# Redesigning a nanobody against a Lactobacillus M48 family metalloprotease

The surface this nanobody covers on its target, a Lactobacillus M48 family metalloprotease (possibly just one domain of it), consists of strands with hydrophobic side chains, a loop with acidic ones, and a short helix.

Target: MRNLGKEELIEYLLNYAFKQSLSYILVKGETYDPALSFKNAHKMVINTNWHTSNELPFIIGHEIGHLMLGDSGIAY

Starting nanobody: DVQLVESGGGSVQAGGSLRLSCAASGRTSSIEVMAWFRQAPGKEREFVVAILLDTGYPSYADSVKGRFTISVDNAKDTVYLQMNSLKPEDTAVYYCAAILYDRESNEYLRYWGLGTQVTVSS

In silico complex, binder last:
């Protein structure tokens, strides 16, 4: 069982987003620029220059959650 | 190679309204997202709202949802922020931002305007 590094986990999450028909923009922003979610467009914007790069996998997962669970978070 | 110029800032009493504009020039056809951020004295810059230029779909910060409305003109080079029911907490410098794809670097880049002051007094 291999360990996922930061880059591998990011790649896994972006591939998962693609499989869920979510699109994304990876932008080199300022160090504190937040990620964004656009629910109706199924799109997220991720700041690749985020001040704590180890947080990026969690930020991506959080935005995927917004896109998948926001308007449809009550689908049982 | 995109320039952003904000306008429409000013002073208003609580409960009032202001409308901000952000005019983009340069490679405006490459812009995919336009946004407003704000920075109050002594605080970090915070997100207010963004809009996807191709669909018109917006994303609002919770603190402004229902009070602020973003829109874009037909040419998609100017965005507006209608700010209603203004509170003293909305006092800040408001910055326009744009995200575009830069073919030279093969990256998405974010550009900033110089900001416009909004002051809301009690």
């Amino acid at each position: 069982m291999r360990n996922l590094g930061k880059e591998e986990l990011i790649e896994y999450l972006l591939n998962y987003a693609f499989k869920q028909s979510l699109s994304y923009i990876l932008v080199k922003g300022e160090t504190y620029d937040p990620a964004l979610s656009f629910k109706n467009a199924h799109k997220m914007v991720i700041n690749t220059n985020w001040h704590t790069s180890n947080e990026l996998p969690f930020i991506i997962g959080h935005e995927i959650g917004h896109l998948m669970l926001g308007d449809s978070g009550i689908a049982y | 190679d995109v320039q952003l110029v904000e306008s429409g800032g000013g002073s208003v009493q609580a409960g009032g309204s202001l409308r901000l504009s952000c005019a983009a020039s340069g490679r405006t056809s490459s812009i995919e997202v336009m946004a407003w951020f704000r920075q109050a004295p002594g605080k970090e810059r915070e997100f207010v709202v963004a809009i996807l230029l191709d669909t018109g779909y917006p994303s609002y910060a919770d603190s402004v949802k229902g009070r602020f409305t973003i829109s874009v003109d037909n040419a998609k080079d100017t965005v507006y922020l209608q700010m209603n029911s203004l509170k003293p907490e909305d006092t800040a410098v408001y910055y326009c931002a744009a995200i575009l794809y830069d073919r030279e670097s093969n990256e998405y880049l974010r550009y900033w305007g110089l900001g416009t002051q909004v002051t809301v007094s009690s």

Residues are numbered sequentially along each chain, with no antibody scheme. Initially, the binder's CDR2 covers target Phe38 and its neighbors, while CDR3 lies along target Ile25, Val27 and Lys28 and reaches Asp33. Framework residues add contacts with target Glu30, Pro34 and Leu36.

All structures here are models, and every binding outcome is predicted from them rather than measured. Each step changes binder residues in the parent sequence, meaning the best design so far.

## Step 1: Ala50Val and Ile99Trp

In simulations of the complex, the Ala50Val/Ile99Trp variant is predicted to bind less favorably than the parent sequence. Ala50 in CDR2 normally rests against target Phe38, and Ile99 in CDR3 against target Val27. Both replacements are bulkier, so crowding is plausible, but the variant has no reliable modeled placement to confirm it.

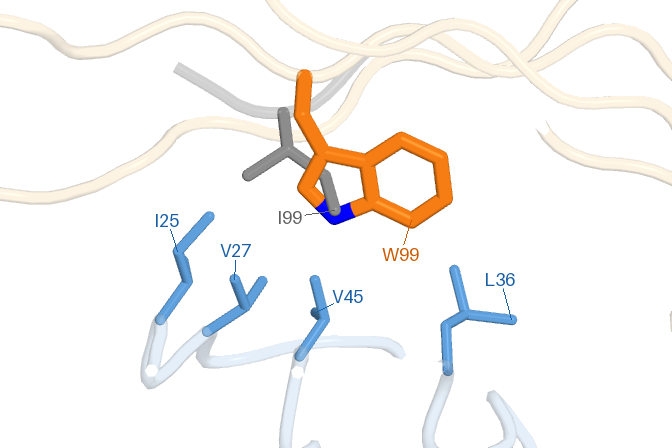
Ile99Trp near target Ile25, Val27 and Leu36, with the old side chain gray, the new one orange and target residues blue. The close-ups each come from a single predicted structure, whose polar contacts are dashed; some don't hold up in repeat predictions, and the text doesn't count them.

## Step 2: Tyr108Ile, Leu109Thr and Arg110Met

This triple CDR3 variant is predicted to bind the target worse. In the parent, Tyr108 covers target Ile25 and Val27 and shares a backbone hydrogen bond with target Lys28. Leu109 grazes target Val27, and Arg110 forms a salt bridge with target Asp33. The new contacts are uncertain, though neutral methionine cannot keep that charge pair.

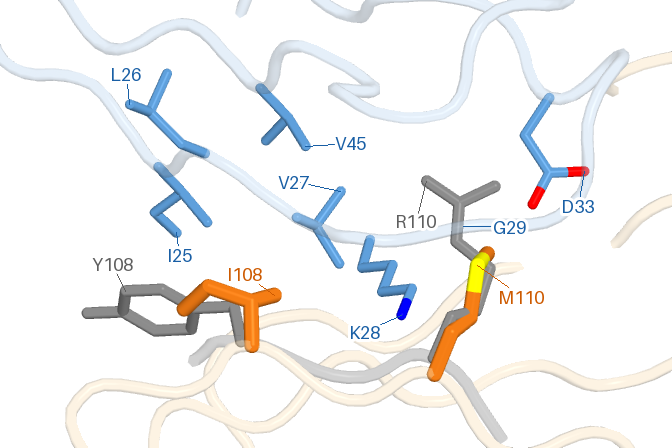
Arg110Met and Tyr108Ile, laid onto the earlier design's pose, near target Ile25, Val27 and Asp33.

## Step 3: Ile51Tyr, Ile99Tyr and Tyr108Lys

With these three changes, binding is expected to decrease relative to the parent. Ile51 in CDR2 only brushes target Phe38, whereas Ile99 and Tyr108 both cover target Val27. Adding a large ring and a charge beside that nonpolar patch may disrupt it, although the model cannot place this variant dependably.

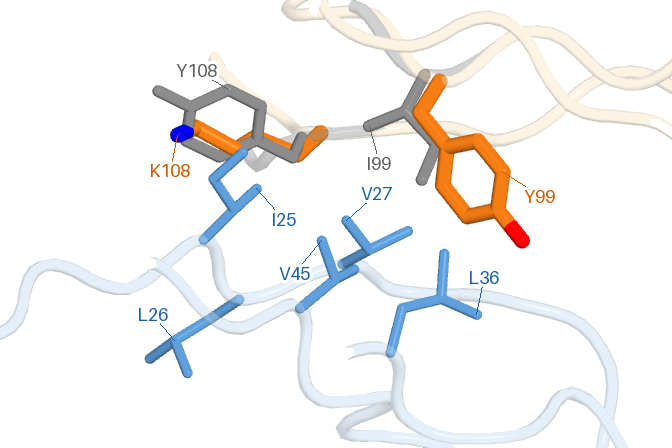
Tyr108Lys and Ile99Tyr beside target Ile25, Val27 and Val45.

## Step 4: Glu32Asp and Tyr108Gly

Once Glu32Asp and Tyr108Gly are in the sequence, predicted affinity is lower, and no clear binding arrangement emerges. Glu32 in CDR1 has only marginal contact with target Ile25 to lose. Glycine at 108 removes the whole ring covering target Ile25 and Val27 and loosens the backbone, making it the likelier cause.

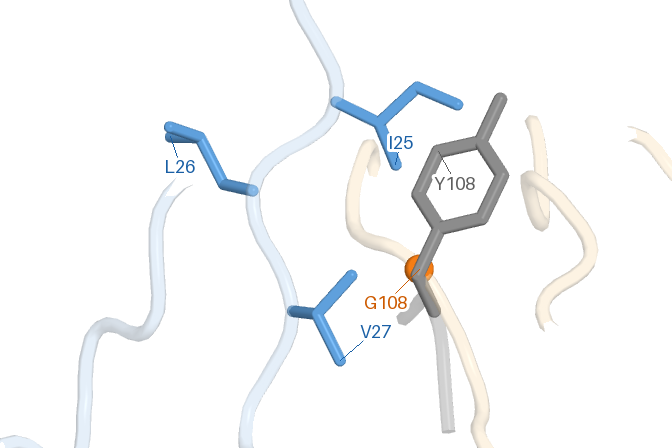
Tyr108Gly alongside target Ile25, Leu26 and Val27.

## Step 5: Tyr57Phe and Ser59Asn

In the Tyr57Phe/Ser59Asn variant, the binder's modeled hold on the target is much stronger, and this becomes the parent sequence. Both positions are in CDR2. Phe57 sits against target Asn40 and Ala41 just as tyrosine does. Asn59 keeps serine's contact with target Phe38 and its hydrogen bond to the target Ser37 backbone, then adds a bond to the target Gly73 backbone.

The longer amide can both donate and accept hydrogen bonds, which probably lets it bridge these two segments, though it is not tested alone here. Elsewhere, binder Glu32, Phe47 and Glu107 settle against target Ile25, Ile74 and Lys28, respectively.

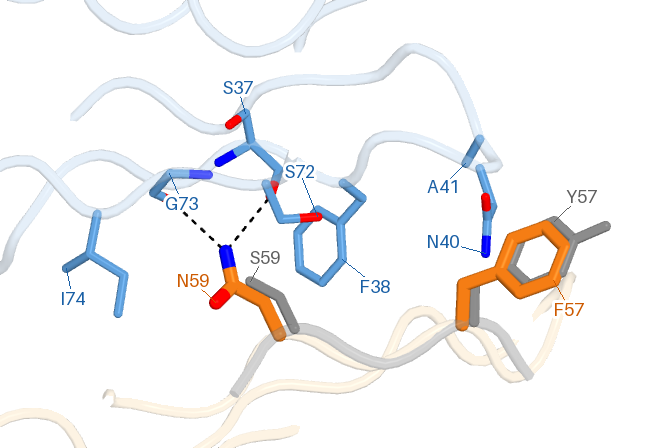
Ser59Asn and Tyr57Phe with target Ser37, Phe38, Asn40, Ala41 and Gly73.

## Step 6: Phe57Ser, Pro58Trp and Tyr101Trp

In the modeled complex, this variant is expected to bind more favorably than the parent, so all three changes carry forward. Residue 57 trades its contact with target Asn40 and Ala41 for one with Phe38. Trp58 skims target Phe38, as proline does, and also Ser72. Position 101 in CDR3 has no consistent target contact either way. A small residue at 57 may let CDR2 sit more comfortably, but the contacts do not single out a cause.

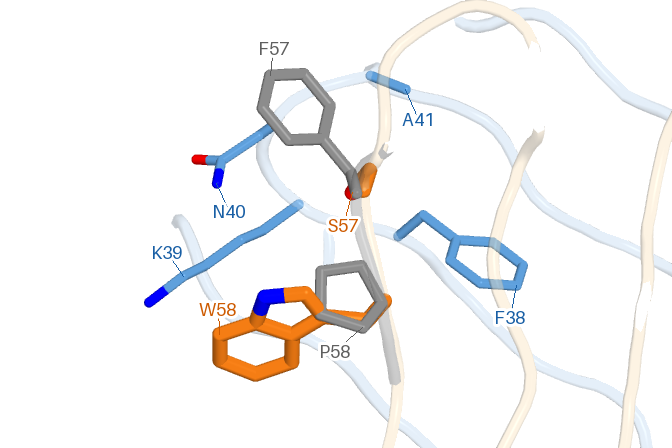
Phe57Ser and Pro58Trp near target Phe38, Asn40 and Ala41.

## Step 7: Leu52Thr and Asn59Phe

The Leu52Thr/Asn59Phe variant is predicted to bind much worse. Shortening Leu52 in CDR2 keeps its contact with target Phe38 but gives up Lys43. Phe59 lies against target Ser72, Gly73 and Ile74, but leaves Phe38 and loses asparagine's hydrogen bonds, which a phenyl ring cannot supply.

Binder contacts with target Pro34 and Lys28 also fall away. New salt bridges, from binder Arg45 to target Glu30 and binder Asp54 to target Lys43, evidently do not compensate.

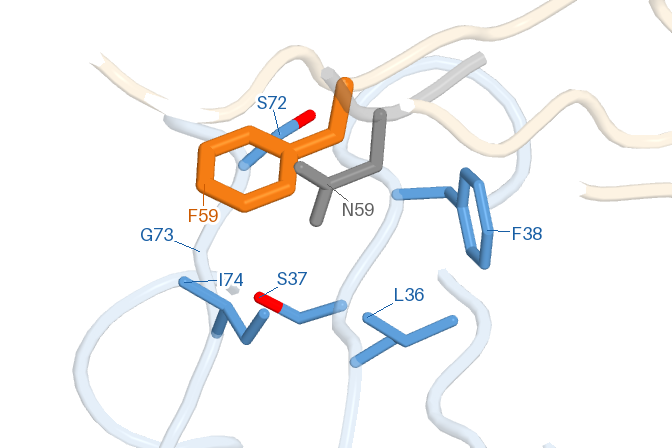
Asn59Phe among target Ser37, Phe38, Ser72, Gly73 and Ile74.

## Step 8: Leu52Gly, Ile99Asn and Tyr108Ser

With these changes, expected binding drops sharply, and the modeled placement is unreliable. Leu52 normally covers target Phe38 and Lys43, while Ile99 and Tyr108 share target Val27. Glycine and small polar residues offer little nonpolar surface, so both halves of the interface probably suffer together.

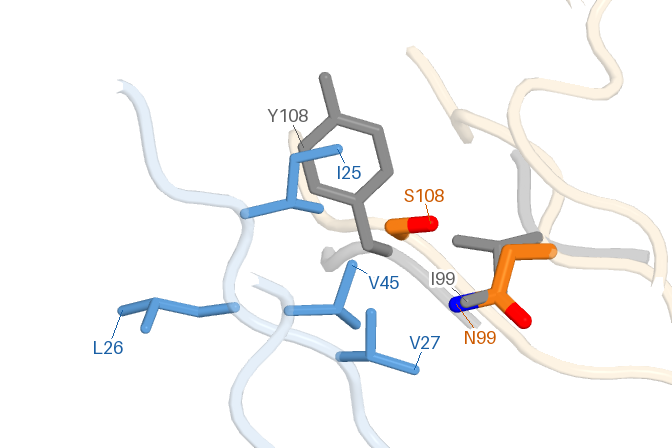
Tyr108Ser and Ile99Asn facing target Ile25, Val27 and Val45.

## Step 9: Ile99Leu, Glu107Leu and Arg110Gly

Once these three CDR3 changes are in, predicted affinity is far lower. The original residues meet target Val27, Lys28 and Asp33, respectively, and the variant's own contacts cannot be read with confidence. Losing the Arg110 salt bridge is an obvious suspect. Leucine also branches farther from the backbone than isoleucine, so even that mild swap could alter the fit.

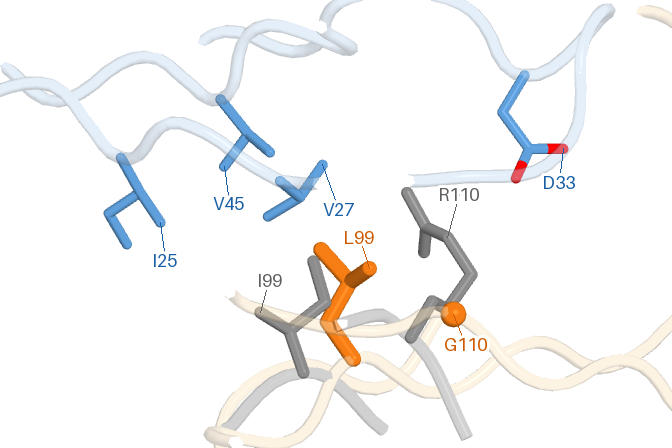
Ile99Leu and Arg110Gly near target Val27 and Asp33.

## Step 10: Glu32Leu, Ser57Ile and Trp58Tyr

This variant's computed hold on the target is much weaker, with no well-defined arrangement. In the parent, Glu32 rests on target Ile25, Ser57 rests on target Phe38, and Trp58 is peripheral. Putting hydrophobic residues beside hydrophobic partners sounds helpful, but shape and backbone preference matter too. The available contacts do not explain this loss.

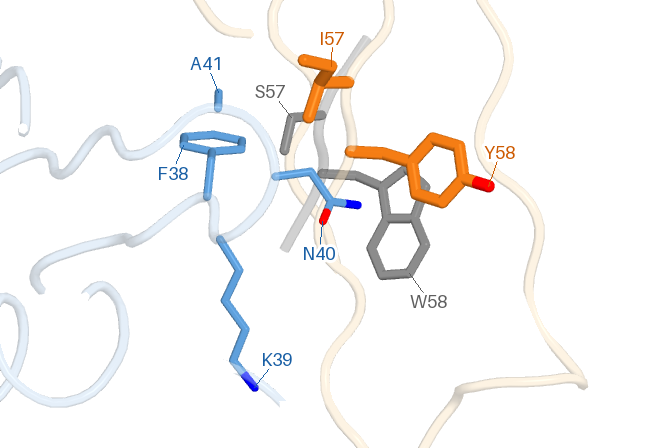
Ser57Ile and Trp58Tyr beside target Phe38, Lys39, Asn40 and Ala41.

## Step 11: Ala50Trp, Thr55Phe and Arg110Gln

In simulations, this variant is predicted to bind far less favorably than the parent. Large rings replace small CDR2 residues that sit against target Phe38 and Ala41, and glutamine removes the positive charge facing target Asp33. Crowding and the lost salt bridge could each contribute, but the predicted complex is too uncertain to tell.

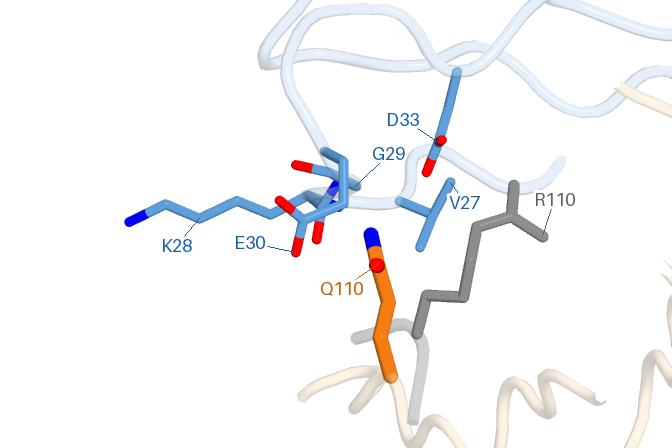
Arg110Gln, laid onto the earlier design's pose, near target Glu30 and Asp33.

## Step 12: Thr55Asp, Ser57Asn and Glu107Tyr

The Thr55Asp/Ser57Asn/Glu107Tyr variant is predicted to bind worse. Asp55 keeps only a trace of threonine's contact with target Ala41, whose methyl group offers a carboxylate little. Asn57 moves from target Phe38 to Asn40 and Ala41, where the earlier aromatic residues sit. Tyr107 still meets target Lys28, though without a complementary charge. Any of these could account for the decline.

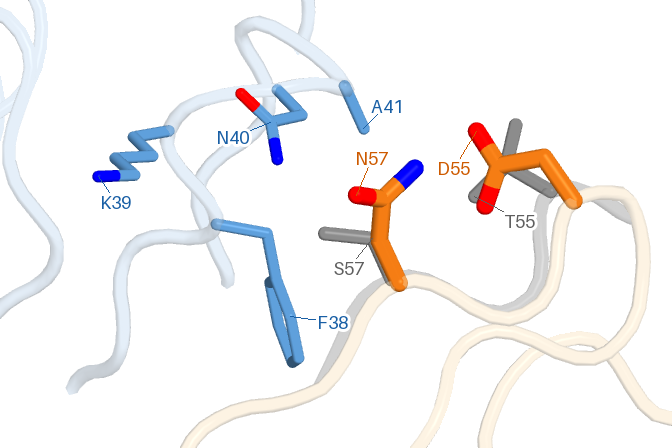
Ser57Asn and Thr55Asp near target Phe38, Asn40 and Ala41.

## Step 13: Val33Thr, Ile99Ser and Tyr108Lys

With this combination, binding is expected to fall steeply. Thr33 in CDR1 brushes target Ile25 and Val45 much as valine does. Ser99 hardly reaches target Val27. Lys108 keeps its contact with target Val27 and the backbone bond to Lys28, but no longer covers Ile25.

Binder Glu107 also leaves target Lys28, while binder Asp54 gains a salt bridge to target Lys43. Since the backbone bond survives, thinner hydrophobic coverage is the more likely problem.

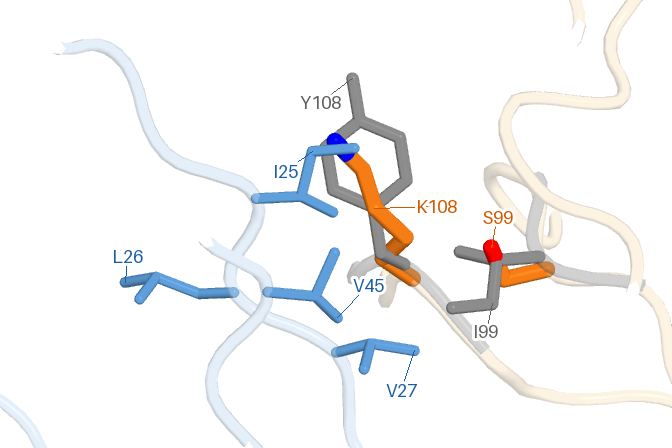
Tyr108Lys and Ile99Ser opposite target Ile25 and Val27.

## Step 14: Trp58Pro, Asn59Ser and Ser105Thr

Once these changes are made, predicted affinity is much lower. Positions 58 and 59 return to their starting residues. Pro58 loses the faint contact with target Ser72, and Ser59 still bonds to target Ser37 but no longer reaches Gly73 or Ile74. Binder Ser57 and Leu109 also slip off target Phe38 and Lys28, respectively. Position 105 in CDR3 makes no lasting target contact before or after.

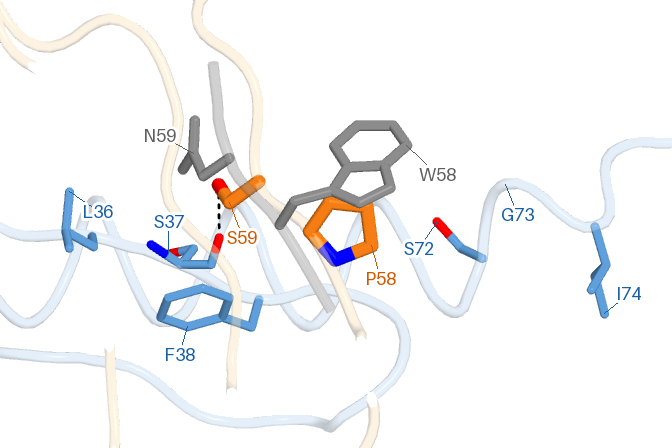
Asn59Ser and Trp58Pro with target Ser37, Phe38, Ser72 and Gly73.

## Step 15: Asn59Ser and Ser105Thr

In the Asn59Ser/Ser105Thr variant, the modeled hold is far weaker than the parent's. Ser59 retains only its contact with target Phe38, with neither backbone hydrogen bond. Binder Glu32 loses target Ile25, Glu107 loses target Lys28, and Tyr108 loses its backbone bond to that lysine.

Trp58 is still present, so its removal is not needed for a large drop. With position 105 again making no steady contact, Asn59Ser is the likely cause, although an indirect effect of Ser105Thr remains possible.

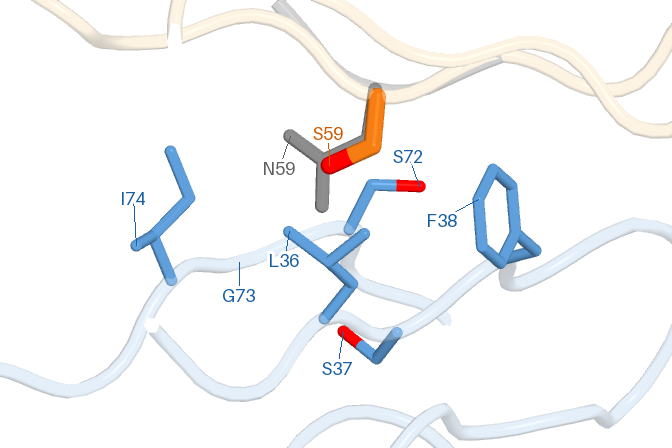
Asn59Ser near target Ser37, Phe38, Gly73 and Ile74.

## Step 16: Leu53Ile, Ile99Val and Arg110Lys

In simulations, this variant is predicted to bind more favorably, and it becomes the parent sequence. Position 53 in CDR2 has no regular target contact with either residue. Val99 still rests on target Val27, and Lys110 keeps the salt bridge to target Asp33, with less packing than arginine provides.

These changes preserve the branched hydrophobic side chain at 99 and the positive charge at 110, which probably explains why they are tolerated. The contacts do not reveal where the gain comes from.

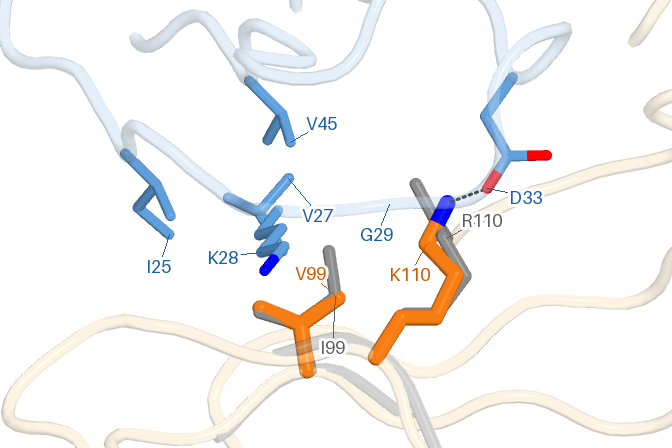
Arg110Lys and Ile99Val near target Val27 and Asp33.

## Step 17: Ile51Thr, Asn59Tyr and Tyr108Gln

This variant is predicted to bind much worse and cannot be placed reliably. Ile51 only grazes target Phe38, so the other changes look more consequential. Tyrosine removes the compact amide linking target Ser37 and Gly73, and glutamine removes the ring over target Ile25 and Val27.

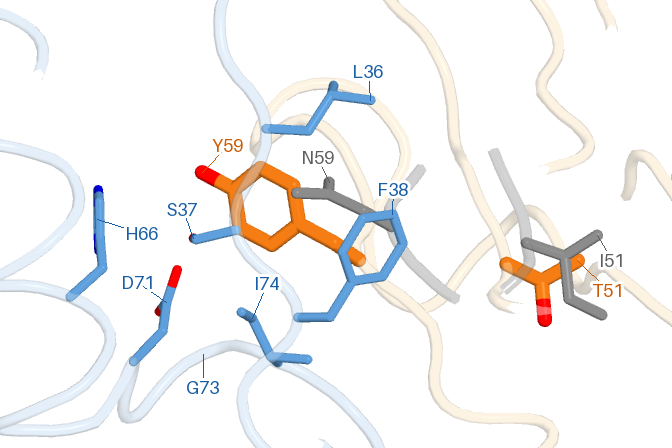
Asn59Tyr and Ile51Thr near target Ser37, Phe38, Gly73 and Ile74.

## The final design and what the target favors

The best design comes from step 16. It has a confidently modeled interface and is predicted to bind far better than the starting nanobody. Relative to the start, it carries Leu53Ile, Tyr57Ser, Pro58Trp, Ser59Asn, Ile99Val, Tyr101Trp and Arg110Lys.

Final sequence: DVQLVESGGGSVQAGGSLRLSCAASGRTSSIEVMAWFRQAPGKEREFVVAILIDTGSWNYADSVKGRFTISVDNAKDTVYLQMNSLKPEDTAVYYCAAVLWDRESNEYLKYWGLGTQVTVSS

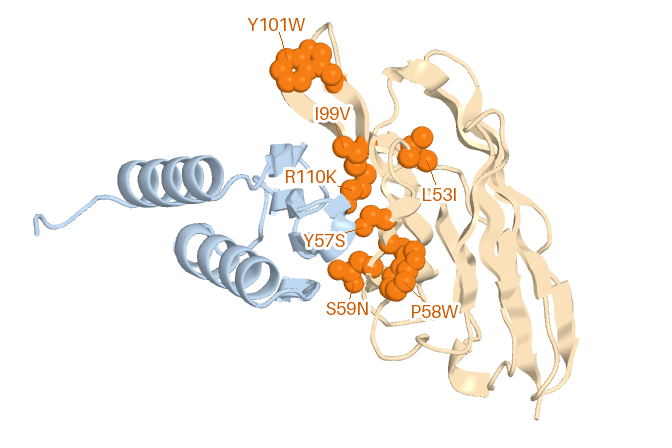
The whole final complex, with the target pale blue, the binder pale orange and side chains that differ from the start as orange spheres.

In CDR2, the predictions favor asparagine at binder position 59, bonding to the backbones of target Ser37 and Gly73. Variants with serine or an aromatic ring there all fare much worse. Around target Phe38, the predictions favor small residues at binder positions 50 and 57 and leucine at 52.

In CDR3, they favor tyrosine at 108 over target Ile25 and Val27, valine or isoleucine at 99 against target Val27, and lysine or arginine at 110 opposite target Asp33. Binder framework residues Phe37, Glu44, Phe47 and Trp112 complete the modeled interface, but are never varied.

Most of these preferences are inferred from combined changes. With that caveat, the predictions argue against adding bulk at 50, shortening 52, placing large or polar residues at 99, replacing Tyr108, or neutralizing 110. Extra salt bridges elsewhere do not rescue the variants that give up this central packing or hydrogen bonding.